Q: How does the starting design, a 94-residue minibinder, sit on its target, a tail protein from Gallibacterium?

Target: MTKVKTDNQKTVTLTTKIKRGENTITDIVINKPNVFALKGLKLVDVLNVDVDAITKLLPRVTSPALTEMEIKSLDIVDFTELATSVITFFIKPDQLETA

Starting binder: QKKKKKSSYKEIFEFIYELLKEFSSGNVRILYYAVKKYFPDFPGEELLRIVAKTIIVFRFYEEENGEKDEDDSEKIRIAFEKFEIKIAEEKEKQ

Structure prediction before any mutation:
């Protein structure tokens, strides 16, 4: 039996595309943060979903790497999906019981 | 042995919103474990995502309004509608 599936990456499909000149970005891969991703940041601020902390963290863990300006311009739904995806790497559900 | 059919996203969202009003704290880890005790059968990863989303919605509306003594049911409804575009696909039950 497969024990527990762990994701080191999560993909978010934006509802509002990000434009970079003539290119558009729709799919963002969020990589599991390591200790260096938190440099200069406090984990407690990330866990409190502090907008400034999340805005500084996301460029370090997204592929393609988003800029702070792009993150500040996100629709709230897209910001929420990105923030949620990165935060879930810091929290281990005690149990991944699927019915 | 009562099983609620599938209004659980809304129930969970409202439960978390009430907790946030009470605690004035939006720590995802603390709230997740509290909510998990109340909804133990809900998938943990999905529940965690709902907790985080609710915290973001709560913080966004608190900063926008500055006051929070109005009708919290309306804030919850607006927030739920904002996220429902993505959640409705999963709640489309037949």
């Amino acid at each position: 039996m497969t024990k527990v599936k762990t994701d080191n990456q999560k993909t978010v499909t934006l509802t509002t595309k990000i434009k970079r000149g003539e290119n558009t970005i729709t799919d963002i891969v969020i990589n599991k943060p390591n200790v260096f991703a938190l440099k200069g940041l406090k984990l407690v601020d990330v866990l409190n979903v502090d907008v400034d902390a999340i805005t500084k963290l996301l460029p370090r863990v997204t592929s393609p790497a988003l800029t702070e300006m792009e993150i500040k311009s996100l629709d709230i739904v897209d910001f929420t999906e990105l923030a949620t995806s990165v935060i879930t790497f810091f929290i281990k559900p005690d149990q991944l019981e699927t019915a | 042995q009562k099983k609620k059919k599938k209004s659980s996203y809304k129930e969970i969202f409202e439960f978390i919103y009430e907790l946030l009003k009470e605690f004035s704290s939006g720590n995802v880890r603390i709230l997740y474990y509290a909510v998990k005790k109340y909804f133990p059968d809900f998938p943990g990863e999905e529940l965690l995502r709902i907790v985080a989303k609710t915290i973001i919605v709560f913080r966004f509306y608190e900063e926008e309004n500055g006051e929070k003594d109005e009708d919290d049911s309306e804030k919850i409804r607006i927030a739920f509608e904002k996220f429902e575009i993505k959640i409705a696909e999963e709640k489309e039950k037949q």

A: All structures and outcomes here are computed, not measured. The binder's helix 3 lays L48, A52, I56 and F60 along the target surface from I76 to P93, while its R49 and K53 form salt bridges with target E81. In helix 2, binder V28 makes a backbone hydrogen bond with target L47. In helix 4, binder F83 rests against target T80.

Q: Does the first trial, N27R/P43F, leave binding intact?

A: No, it is predicted to impair binding. Binder N27 hydrogen-bonds through its backbone to target N48, while P43, also in a loop, has no steady contact. The variant cannot be placed reliably, so neither edit can be singled out.

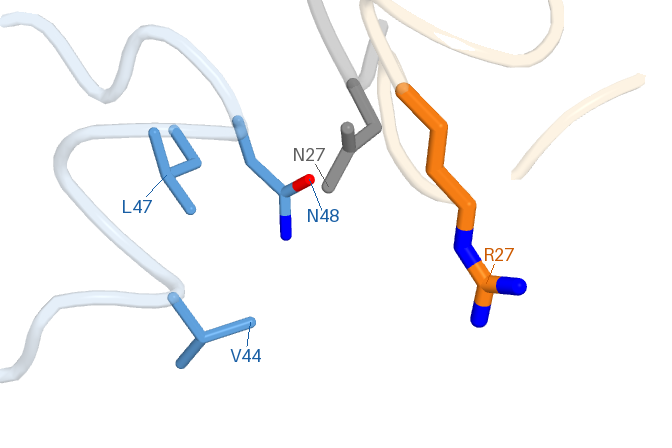
N27R near target L47 and N48, with the old side chain gray, the new one orange and target residues blue. Only one of the repeated predictions is pictured each time, with dashes for its possible hydrogen bonds; the description keeps to bonds found in a majority of the models.

Q: What would you expect from G26Q?

A: Expect roughly unchanged binding. Glycine and glutamine both only graze target L47 and N48 from this loop. The starting design remains the baseline.

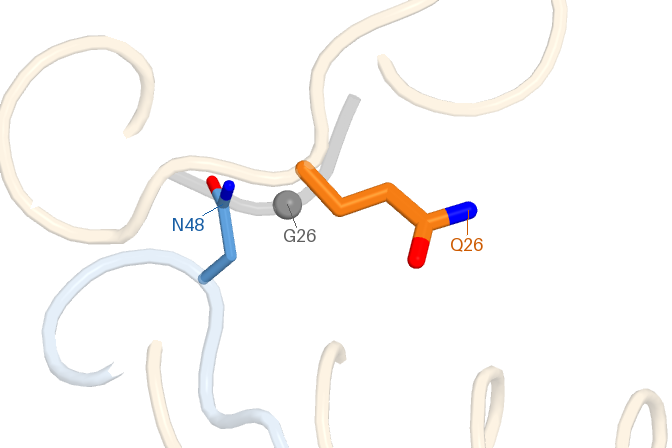
G26Q beside target N48.

Q: Would I56P bind more weakly than the baseline, or more strongly?

A: Far more weakly, by prediction. Binder I56 sits against target V49, F79 and T80, and the variant has no dependable pose. Proline lacks a backbone amide hydrogen and probably disrupts helix 3.

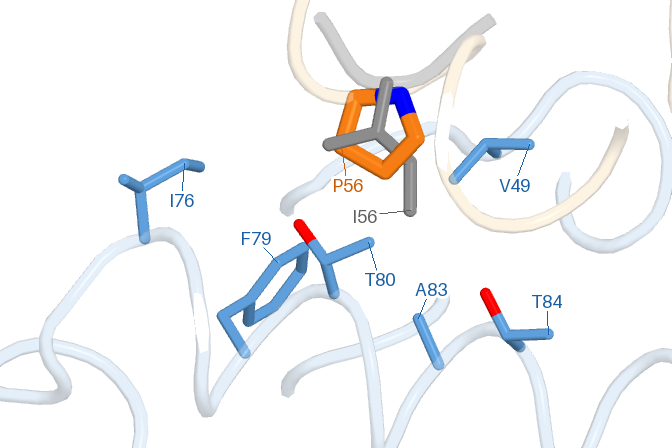
I56P laid onto the earlier pose, near target V49, F79 and T80.

Q: Is binding lost with R49I/I56V?

A: No, predicted binding improves, and this becomes the baseline. In helix 3, isoleucine gives up R49's bonds to target E81 and S85, but also removes a positive charge near target K10. Valine keeps I56's partners and adds target A83, while binder Y32 gains a hydrogen bond to target P93's backbone. Less repulsion or a closer fit could be responsible.

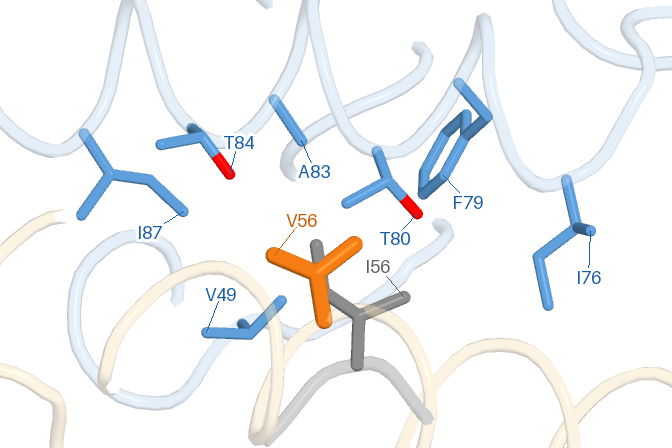
I56V among target V49, F79, T80 and A83.

Q: What verdict would you give R29L?

A: Unfavourable; modelled binding goes down. Leucine still meets target I91 from helix 2 but cannot replace arginine's hydrogen bond to target F90's backbone. The pose shifts, and binder Y32 and Y33 lose hydrogen bonds too, suggesting that arginine helps position this helix.

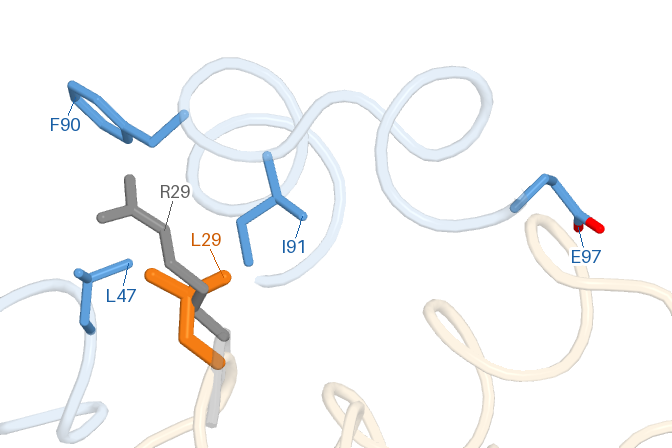
R29L near target F90 and I91.

Q: Following L48E/A52M, how does the binder compare with the baseline?

A: It is predicted to bind worse. Binder position 48 trades packing against target T88, I91 and P93 for a salt bridge with target K92. Methionine reaches target T84 and I91, but binder V28 and Y32 lose contacts. Lost hydrophobic packing or crowding could each contribute.

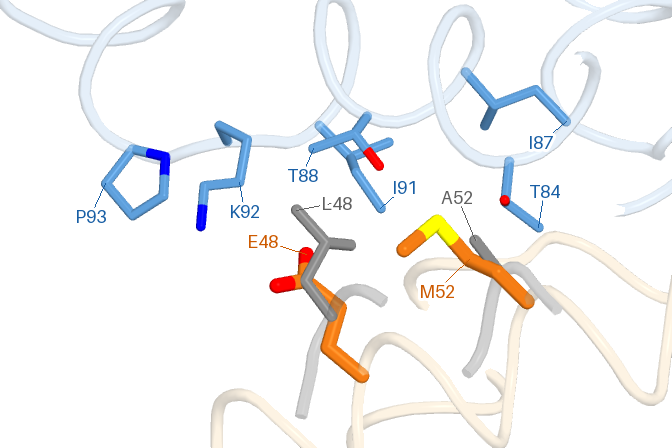
L48E/A52M near target T84, I91, K92 and P93.

Q: Does E45F/R59Y leave binding intact?

A: No, it severely impairs predicted binding. In helix 3, E45 rests on target P93, while R59 meets target V49 and hydrogen-bonds to target N48's backbone. With no trustworthy pose for the variant, contacts cannot show which aromatic ring is at fault.

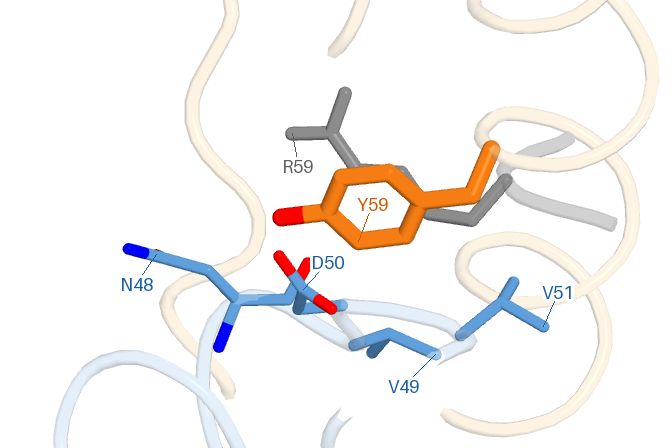
R59Y laid onto the earlier pose, near target N48 and V49.

Q: What would you expect if Y32L/K86R were applied?

A: Expect weaker binding. Leucine loses Y32's packing and hydrogen bond with target P93, touching target Q95 instead. In helix 4, arginine gains a hydrogen bond to target T13 and a salt bridge with target D78. The pose shifts, and the new contacts apparently fail to offset what is lost.

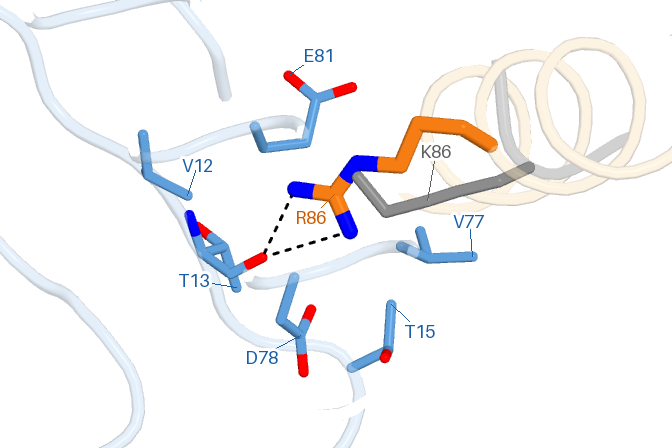
K86R near target T13, D78 and E81.

Q: Would Y32K/F60L be weaker or stronger?

A: Weaker, the prediction says. Lysine adds a salt bridge with target D94, and leucine keeps F60's contacts with target I76 and F79 while adding V51. However, binder R29 and Y33 lose hydrogen bonds and L48 leaves target P93, which may outweigh those gains.

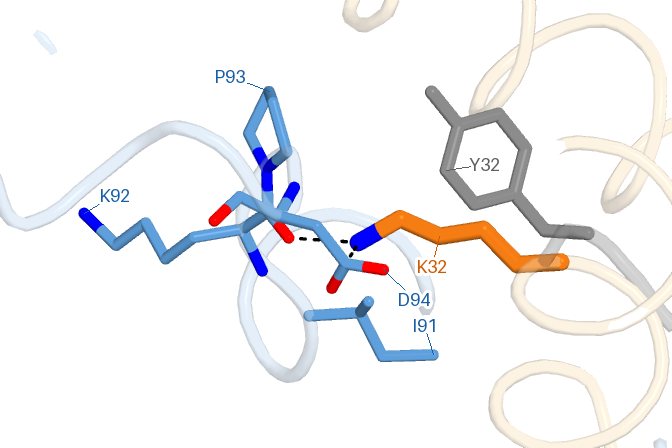
Y32K near target K92, P93 and D94.

Q: Is binding lost with E63I?

A: No, it is predicted to be preserved. Isoleucine in helix 3 settles against target V51, which glutamate only brushes. That extra contact seems to be worth little, and the baseline stays.

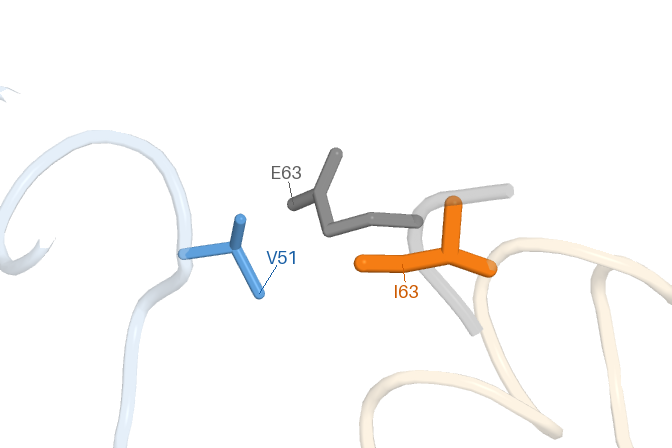
E63I beside target V51.

Q: What is the verdict on F83L?

A: Very favourable; computed binding rises sharply, making this the baseline. In helix 4, leucine keeps target V77 and T80 and adds E81. Binder R29, Y32 and L48 now meet target L96, although N27 and R29 lose hydrogen bonds. The smaller side chain may let the whole binder seat better.

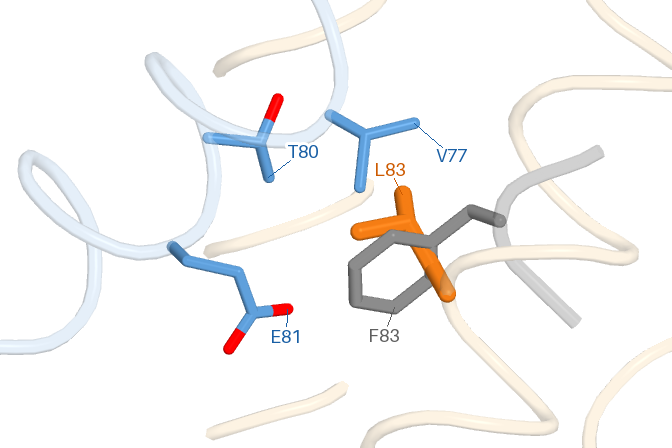
F83L against target V77, T80 and E81.

Q: How does K53H compare with that baseline?

A: It is modelled to bind far worse. From helix 3, lysine lies along target T80 and T84 and pairs with target E81. Histidine keeps only T80, and binder L83 loses its own contact there. The rigid ring may disturb the neighbouring packing.

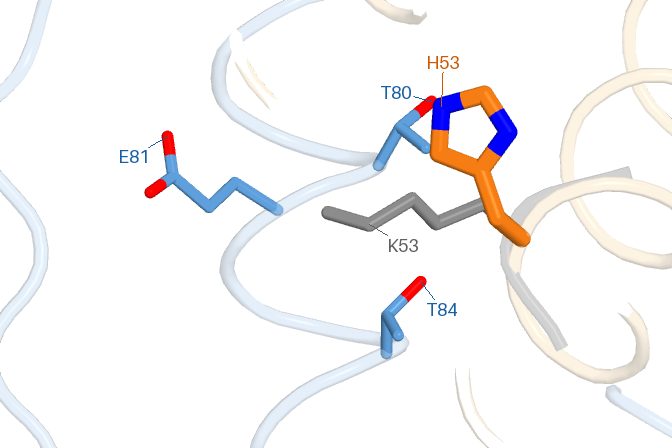
K53H near target T80, E81 and T84.

Q: Does Y33R/K53D leave binding intact?

A: No, predicted binding suffers. In helix 2, arginine still touches target L96 but loses tyrosine's hydrogen bond to its backbone. Aspartate hydrogen-bonds to target T84 but forfeits the salt bridge with target E81, which its negative charge may repel.

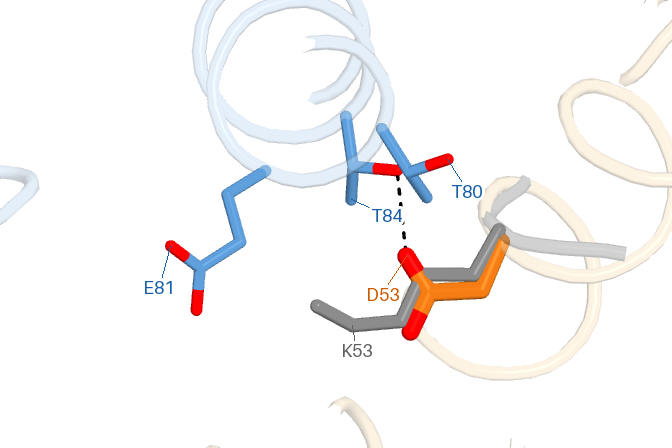
K53D near target T80, E81 and T84.

Q: What would you expect from E63F/L83A?

A: Expect weaker binding. Phenylalanine removes a like charge near target D50 and meets target V51, but alanine hardly reaches target V77, T80 and E81. Binder R29, Y32 and L48 also leave target L96. Alanine may be too small, though this trial does not isolate it.

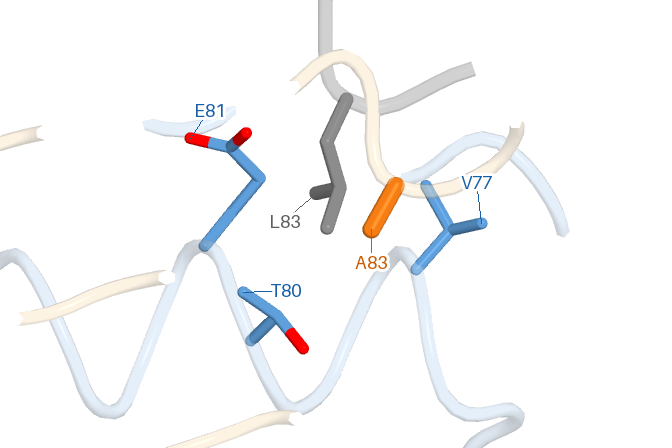
L83A near target V77, T80 and E81.

Q: Would I49F/F60L bind more weakly or more strongly?

A: More weakly, as modelled. Binder F49 makes fuller contact with target T84, and L60 retains target I76 and F79, so the local contacts don't explain it. Farther away, binder R29 and Y32 move from target L96 toward I91.

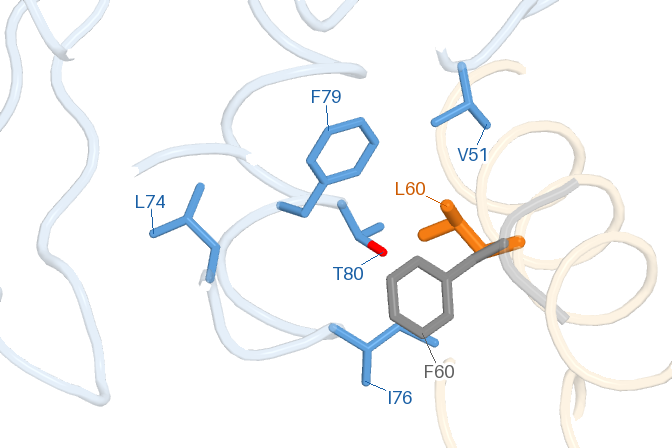
F60L near target I76 and F79.

Q: Is binding lost with Y33R/K53S?

A: No, predicted binding holds about level, and the baseline is kept. Arginine only skims target L96, while serine hydrogen-bonds to target T84. The salt bridge with target E81 therefore looks dispensable here. Since Y33R/K53D differs only at position 53, serine evidently suits that spot better than aspartate.

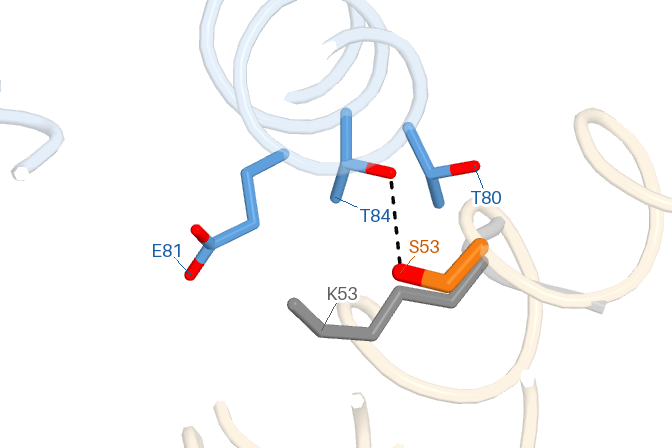
K53S near target T80, E81 and T84.

Q: What verdict would you give A52T/I55M?

A: Favourable; predicted binding goes up, and both helix 3 edits join the baseline. Where alanine scarcely reaches, threonine fits against target T84, I87 and T88. Methionine keeps isoleucine's contact with target V49 and adds N48. Both plausibly fill spare room, but their contributions cannot be separated.

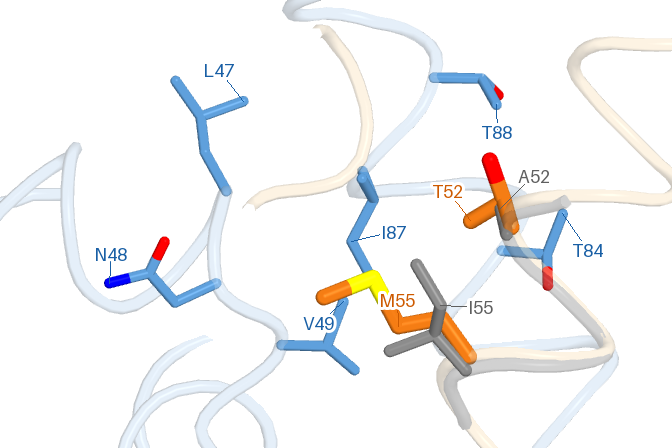
A52T/I55M near target N48, V49, T84, I87 and T88.

Q: Following E45M/K53H, how does the binder compare?

A: It is predicted to bind far worse than the baseline. Methionine loosens glutamate's contact with target P93. Histidine again loses target E81 and T84, and binder L83 comes away from target V77 and T80. This resembles K53H alone, so histidine is the likelier cause.

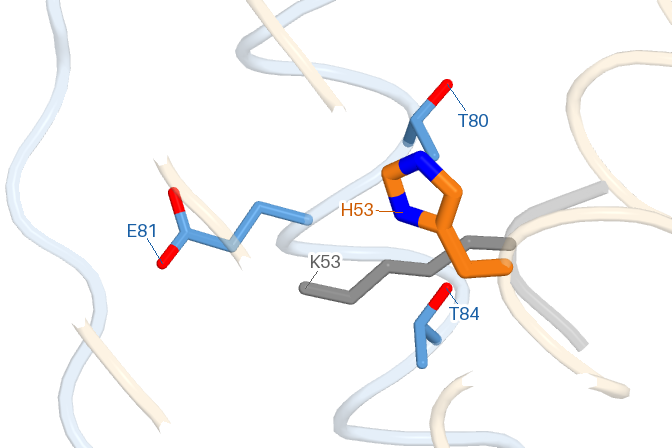
K53H beside target T80, E81 and T84.

Q: Does K36R/L83F leave binding intact?

A: No, computed binding falls steeply. In helix 2, lysine only grazes target E97, whereas arginine hydrogen-bonds to target P93's backbone. Phenylalanine touches target V77 and T80 just as leucine does, while binder Y32 leaves target L96. These contacts explain little, but reversing the beneficial F83L is the likely cause.

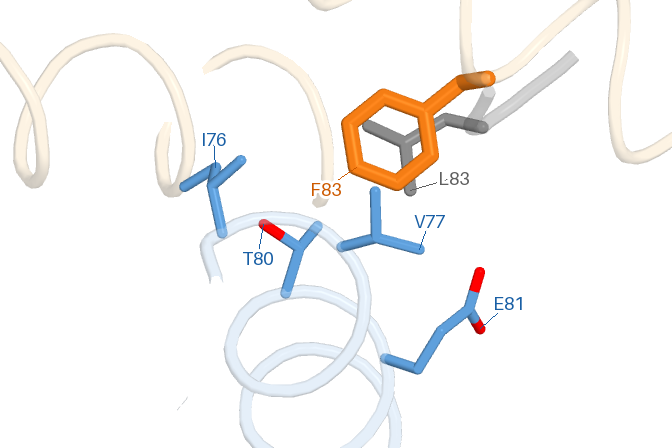
L83F near target V77 and T80.

Q: Which design is best overall?

A: The one carrying R49I/A52T/I55M/I56V/F83L. It is predicted to bind far better than the start, with a confidently modelled interface.

Final binder: QKKKKKSSYKEIFEFIYELLKEFSSGNVRILYYAVKKYFPDFPGEELLIIVTKTMVVFRFYEEENGEKDEDDSEKIRIAFEKLEIKIAEEKEKQ

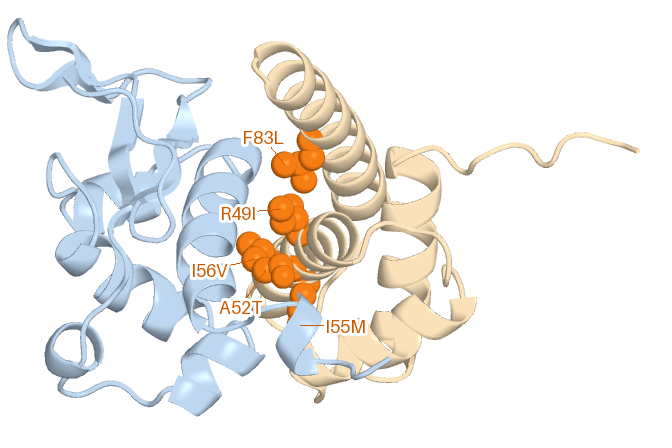
The final complex, with the target pale blue, the binder pale orange and the side chains of R49I/A52T/I55M/I56V/F83L as orange spheres.

Q: What does this target want from a binder?

A: The predictions favour an unbroken helix 3 with a closely fitted, mostly nonpolar face. Binder L48 covers target T88, I91, P93 and L96, and compact T52 fits against target T84, I87 and T88. Flexible M55 reaches target N48 and V49, small V56 sits among target V49, F79, T80 and A83, and aromatic F60 covers target I76 and F79.

In helix 4, they favour a medium aliphatic side chain at binder position 83, facing target V77 and T80. Leucine there is the only single edit to improve predicted binding. Binder position 53 suits lysine, or serine when tried alongside Y33R. Binder V28 and R59 supply hydrogen bonds to the target backbone at L47 and N48, and binder R29 and Y32, both against target L96, appear worth keeping.

The predictions argue against proline at binder position 56, histidine or aspartate at 53, leucine at 29 and phenylalanine at 83. Paired edits also cast doubt on glutamate at 48, tyrosine at 59, leucine at 60 and alanine at 83. Several variants gain salt bridges yet fare worse, so well-sized packing appears to matter more here than added charge pairs.